The target is a tetratricopeptide repeat protein.

Target sequence: MDKSLDTRIGQILAQQLPPQASAKALNELGKQYQEQQDLDAAIACWEQSMACYGKPGFAQAQLMKAYNARRRQCSEAGDGKGLEQYSEKIDALMQQSKDAIRYGF

Starting minibinder: NSEEDIENFLEGNIDFARDAIRNIEKGIDSKFDELSELYRELEKKEREFTPEQRRLLAKLRREIRRLRAKIEEARAAA

Predicted starting complex, target first:
Amino acid sequence: MDKSLDTRIGQILAQQLPPQASAKALNELGKQYQEQQDLDAAIACWEQSMACYGKPGFAQAQLMKAYNARRRQCSEAGDGKGLEQYSEKIDALMQQSKDAIRYGF
Amino acid sequence: NSEEDIENFLEGNIDFARDAIRNIEKGIDSKFDELSELYRELEKKEREFTPEQRRLLAKLRREIRRLRAKIEEARAAA
């Protein structure tokens, strides 16, 4: 609450670290939000991590788990729009992972 | 591309497959197809993997096979 999620992400990006180092910092920030049980903030951090360094690894693994958990919650609540949205996020993540594998780890 | 990153990736997909086995839901066929293709891409790189990475890859293959069987079981019951 003292700083917005966008501000904290922006501070990491402003350091102009190499892509893999930026992704590692964002992975750790996402872990902090996960520990606070703020899964939405954790997801945002890990999505930004994948944007910085889109190769398979920690962020991809955590996003797969998080999207599936959200998808199931939507299904149980009868939220068809949410179910579709998270299904699409899983599809996009899998496609991104396949592309990364094809063109090098 | 550390050994840890590849191991994390493989474990994440194993966990995804296991969760899907427990919670067969609408749209799982599409997810199964994507996971199977992802496995095929990984298999092409197998010779570059460490023994532990190959072990995890084999585990992923087994979970994918179990997921397919579970999907077919659910269809037969429908």

All structures and binding outcomes here are computed predictions, and none has been checked by experiment.

Would one expect weaker binding from E41Y, which replaces a binder glutamate that touches the target's I101 and forms a salt bridge with its R102? Yes, weaker binding is predicted. The tyrosine rests against target K98 and I101 but leaves R102. The binder's E37 also loses its bridge to R102, and its L35 loses contact with target M94. The broken charge pairs are the likely cost.

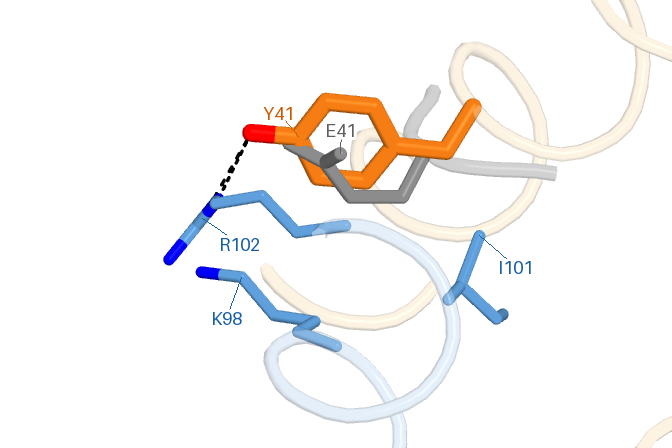
E41Y beside target K98, I101 and R102, with the old side chain in gray, the new in orange and target residues in blue. In every panel, a dashed line is a polar contact in that particular model; the description keeps to bonds found in a majority of the models.

If G12V were made in the binder's first helix, where glycine just grazes target A61, would binding suffer? Yes, predicted binding suffers. Valine reaches target A61 and M64, but binder K31 loses its salt bridge to target D91. The space may be too tight for a branched side chain.

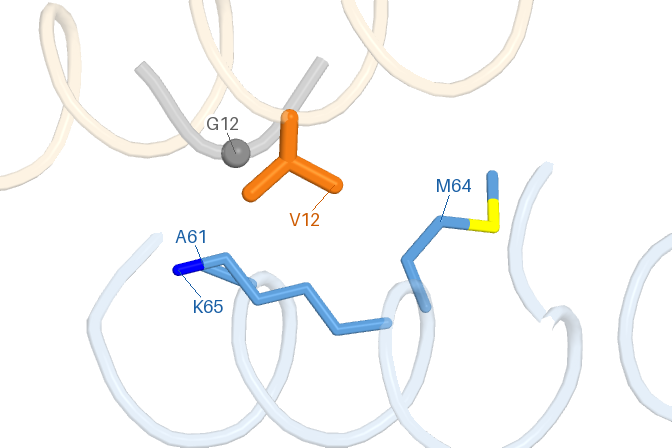
G12V with target A61, M64 and K65.

How does D15E look, lengthening a binder aspartate that only brushes target K65? Unremarkable, with predicted binding about the same. The glutamate lies against K65 and binder L38 picks up target S97, to no evident benefit. The starting design remains the incumbent.

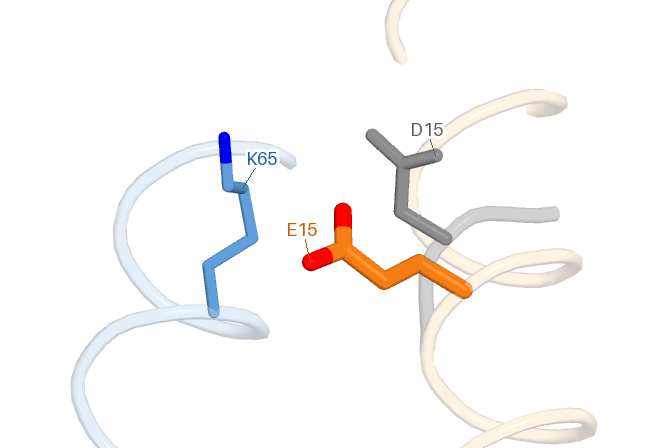
D15E next to target K65.

Does E41K raise binding by reversing the binder's charge beside target I101 and R102? It doesn't; it lowers computed binding. Lysine touches target K98 instead, and binder E37 loses its bridge to R102, although binder F9 gains target F105. As with tyrosine, losing the acidic partner of R102 is the probable cause.

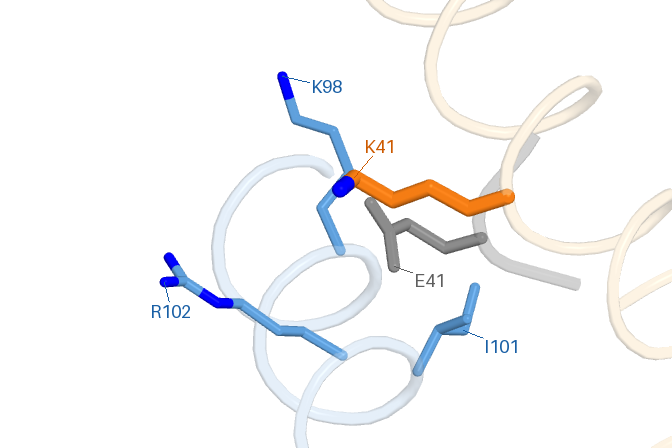
E41K among target K98, I101 and R102.

Does the L38M variant gain or lose affinity, given that this leucine in the binder's second helix rests on target K98 and I101? Neither; predicted affinity is conserved, and the incumbent stays. Methionine keeps both contacts, suggesting that a flexible hydrophobic chain of similar size can do the same job.

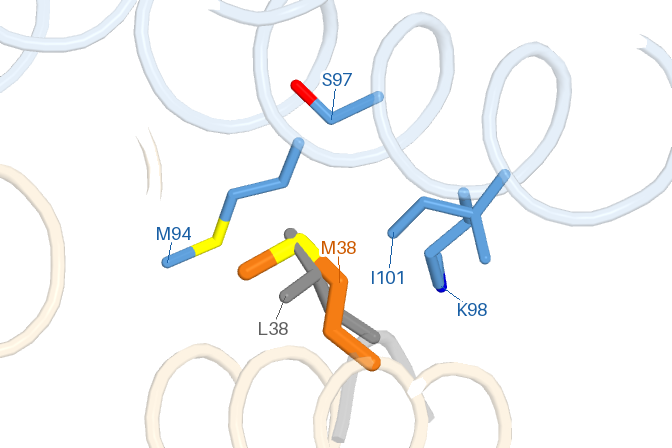
L38M with target M94, S97, K98 and I101.

Consider L42K, at a binder leucine that sits against target I101 and F105. Does it raise, lower or preserve binding? It lowers predicted binding sharply. No reliable placement of the binder emerges, but a charge plausibly fits badly on this nonpolar patch.

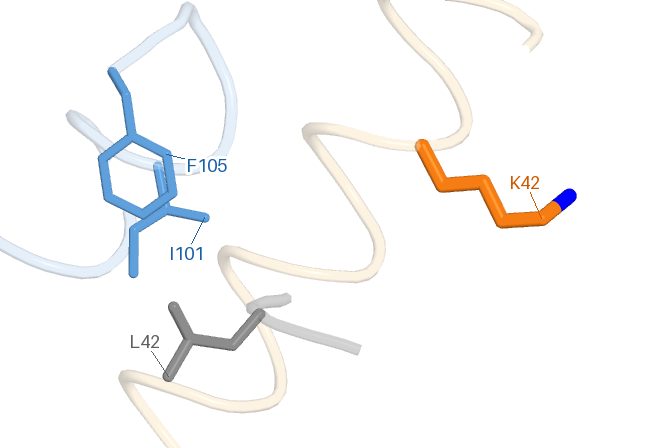
L42K laid onto the incumbent's pose, near target I101 and F105.

Would one anticipate poorer binding from E37D, which shortens a binder glutamate that touches target K98 and pairs with target R102? No, comparable binding is anticipated, and the mutation is not kept. Aspartate forms its salt bridge with K98 instead, so one charge pair seems to substitute for the other.

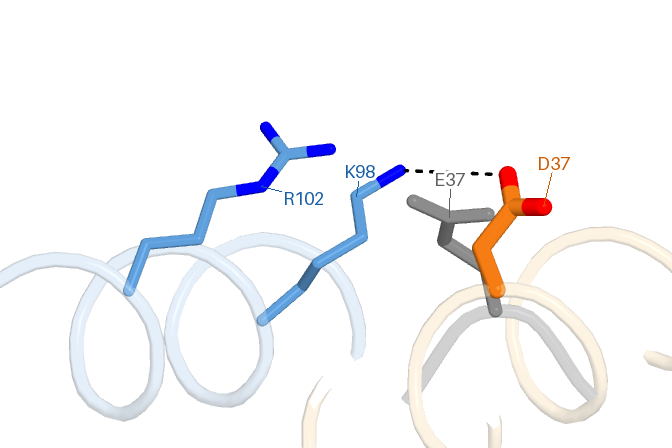
E37D beside target K98 and R102.

If the binder's K45, which lies along target I101 and F105, underwent K45R, would binding suffer? No, it is predicted to hold steady, leaving the incumbent in place. Arginine keeps the F105 contact and hydrogen bonds to the backbone of I101, apparently an even trade.

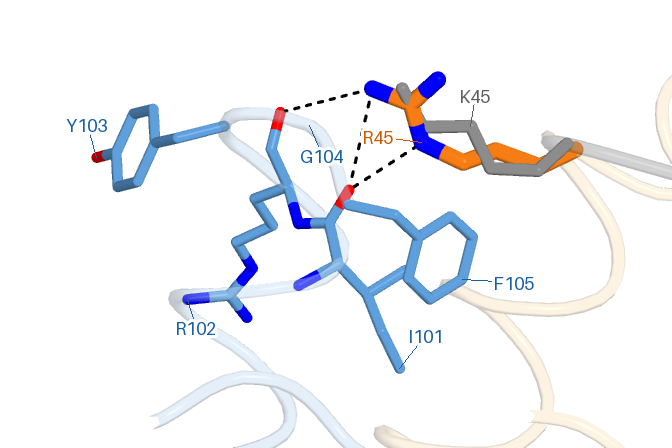
K45R with the target stretch from I101 to F105.

How does G12P look, at the binder glycine that skims target A61? Very poor; modelled binding deteriorates greatly, and the complex is too uncertain to read contacts from. Proline lacks a backbone NH and probably distorts the helix. Together with valine, it suggests that this site has little tolerance for bulk.

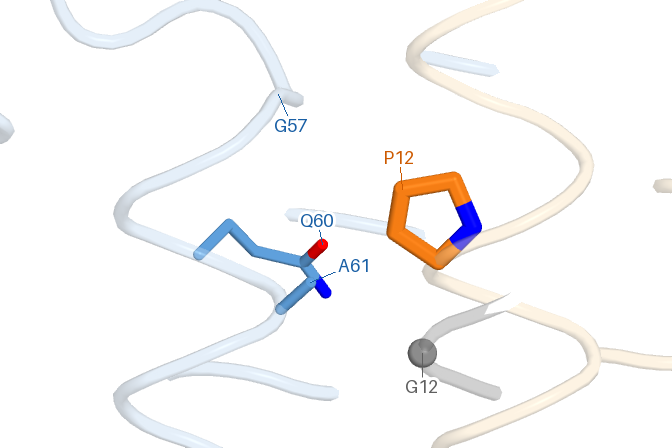
G12P near target G57, Q60 and A61.

Does L38W raise binding by enlarging the binder side chain on target K98 and I101? It doesn't; predicted binding falls steeply, with no dependable bound arrangement. Since methionine is tolerated, the likely trouble is the size and rigidity of the tryptophan ring.

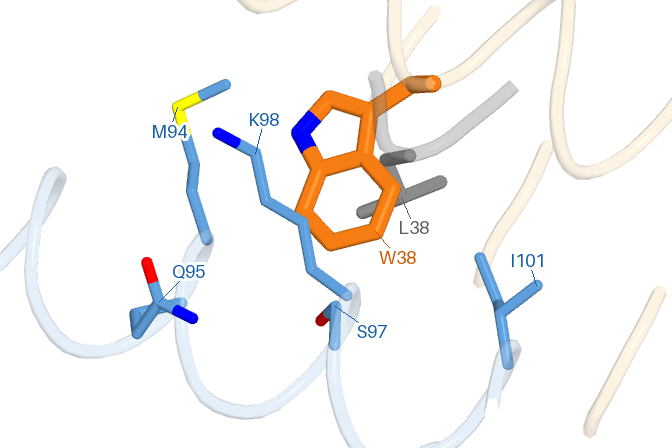
L38W among target M94, Q95, S97, K98 and I101.

Does the E41N variant gain or lose affinity when a neutral amide replaces the binder acid touching target I101 and R102? It loses predicted affinity. Its position on the target is uncertain, so contacts cannot explain the result. Still, tyrosine, lysine and asparagine all remove the negative charge, which points to the R102 salt bridge.

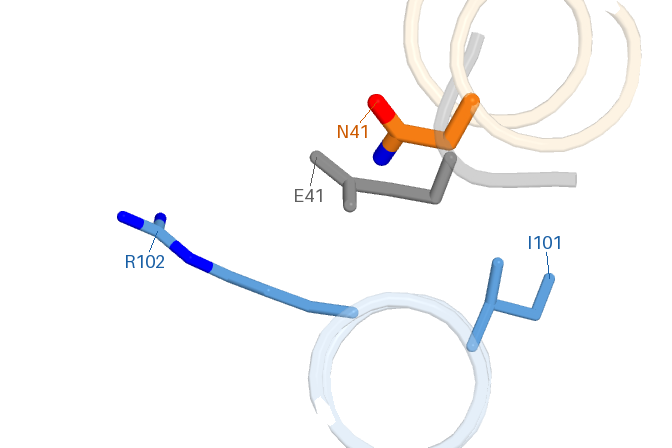
E41N beside target I101 and R102.

Consider N13Y, where the binder's asparagine scarcely reaches target Q60 and M64. Does it raise, lower or preserve binding? It raises predicted binding greatly, and this variant becomes the incumbent. Tyrosine nestles against target M64, M94 and S97 and hydrogen bonds to S97, while binder F9 gains target F105. The ring probably fills an underused hydrophobic space by the methionines, with its hydroxyl finding a polar partner.

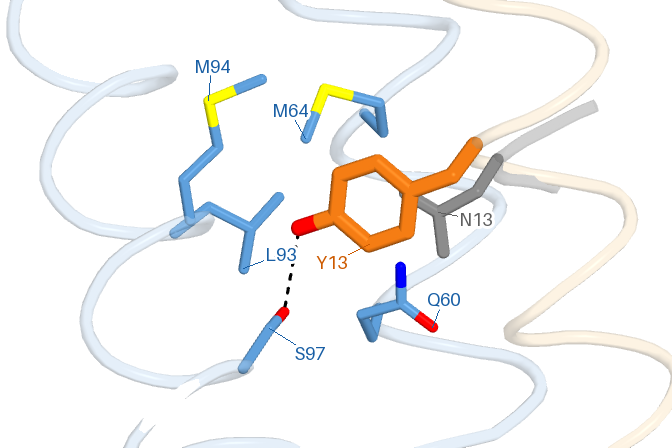
N13Y with target Q60, M64, L93, M94 and S97.

Would one expect A20Q, at a first-helix binder alanine with no consistent target contact, to bind less well than the new incumbent? No; better binding is expected, and A20Q is carried forward with N13Y. The glutamine hydrogen bonds to target N68 and R71, probably because it spans a gap that alanine cannot. Nearby, binder N23, K26 and I28 gain contacts with target N68, E76 and R71 respectively. Binder D5 loses target G57, binder E25 loses its bridge to R71, and binder K31 loses a hydrogen bond to the backbone of target S87.

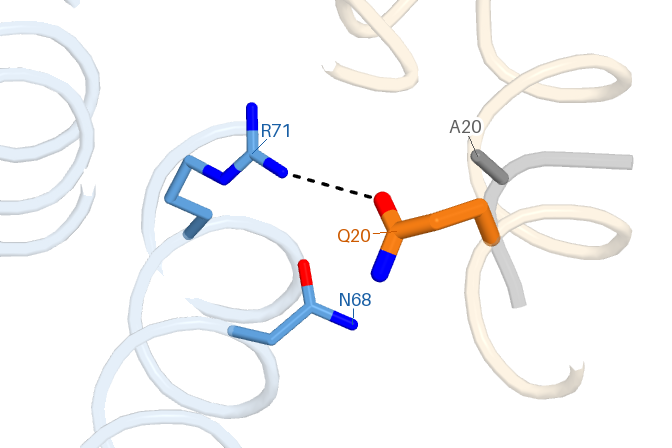
A20Q facing target N68 and R71.

If F9M were made, removing a binder ring that touches target P56, Q60, S97, I101 and F105, would binding suffer? No, predicted binding actually improves, and the mutation joins the incumbent. Methionine keeps P56, I101 and F105, while binder Y13 now touches and hydrogen bonds to Q60. Binder N8 gains target F58, though binder L42 loses F105. The slimmer side chain may give the neighboring tyrosine room to settle.

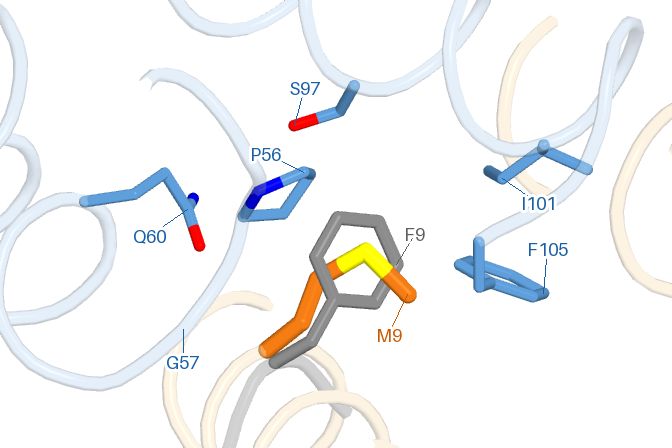
F9M among target P56, G57, Q60, S97, I101 and F105.

How does Y13L look, replacing the binder tyrosine that lies against target M64 and M94 and hydrogen bonds to target Q60 and S97? Poor; computed binding deteriorates, so tyrosine stays. Leucine only grazes M64, and binder D19 loses its hydrogen bond to target N68 and its salt bridge to target R72. Hydrophobicity alone seems insufficient without the reach and hydroxyl of tyrosine.

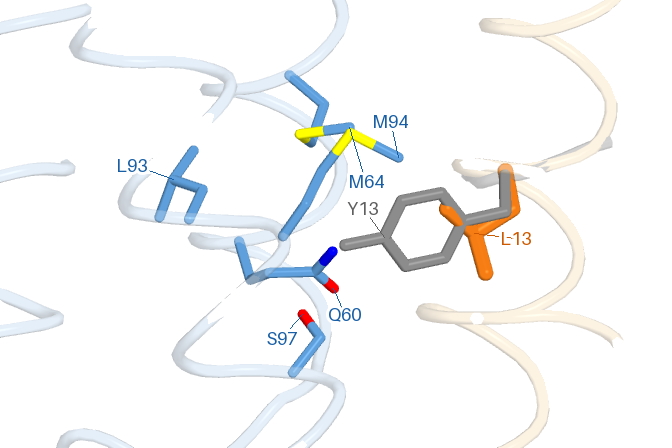
Y13L with target Q60, M64, L93, M94 and S97.

Does K45H raise binding, at a binder lysine that now rests on target I101? It doesn't; predicted binding is flat, and the incumbent stands. Like arginine, histidine hydrogen bonds to the backbone of I101, suggesting a position that accepts several polar side chains.

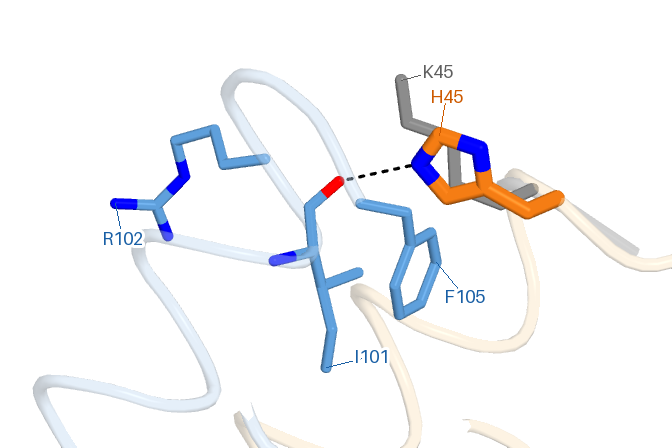
K45H near target I101, R102 and F105.

Which design comes out best? It is the one carrying F9M, N13Y and A20Q, which has a confidently modelled interface and is predicted to bind far better than the start.

Final sequence: NSEEDIENMLEGYIDFARDQIRNIEKGIDSKFDELSELYRELEKKEREFTPEQRRLLAKLRREIRRLRAKIEEARAAA

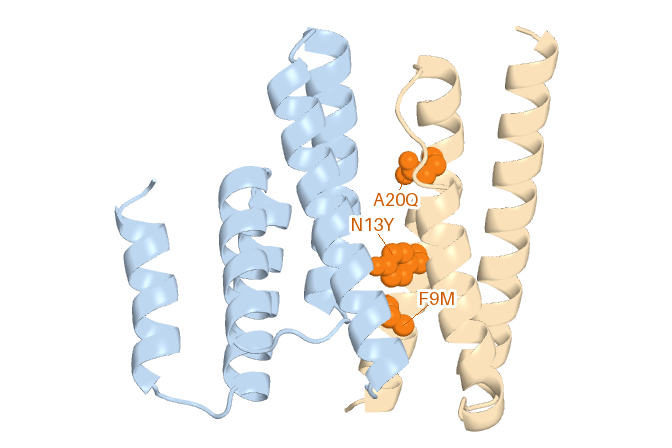
The whole final complex, with the target in pale blue, the binder in pale orange and the side chains of F9M, N13Y and A20Q as orange spheres.

What does this target want from a binder? On the binder's first helix, the predictions favor a tyrosine at position 13 that reaches target M64 and M94 and hydrogen bonds to Q60 and S97. They prefer flexible methionine to phenylalanine at 9, and a glutamine at 20 that can bond to target N68 and R71. Binder F16, against target M64, N68 and I90, and binder D19, paired with target R72, also line the interface, though neither is tested by mutation.

On the second helix, the predictions favor medium-sized hydrophobic residues at 38 and 42, next to target I101, and glutamate at 41 opposite target R102. Binder positions 15, 37 and 45 accept the polar substitutions tried without clear gain. The changes they argue against are valine or proline at 12, a shorter side chain at 13, tryptophan at 38, loss of the acid at 41 and lysine at 42.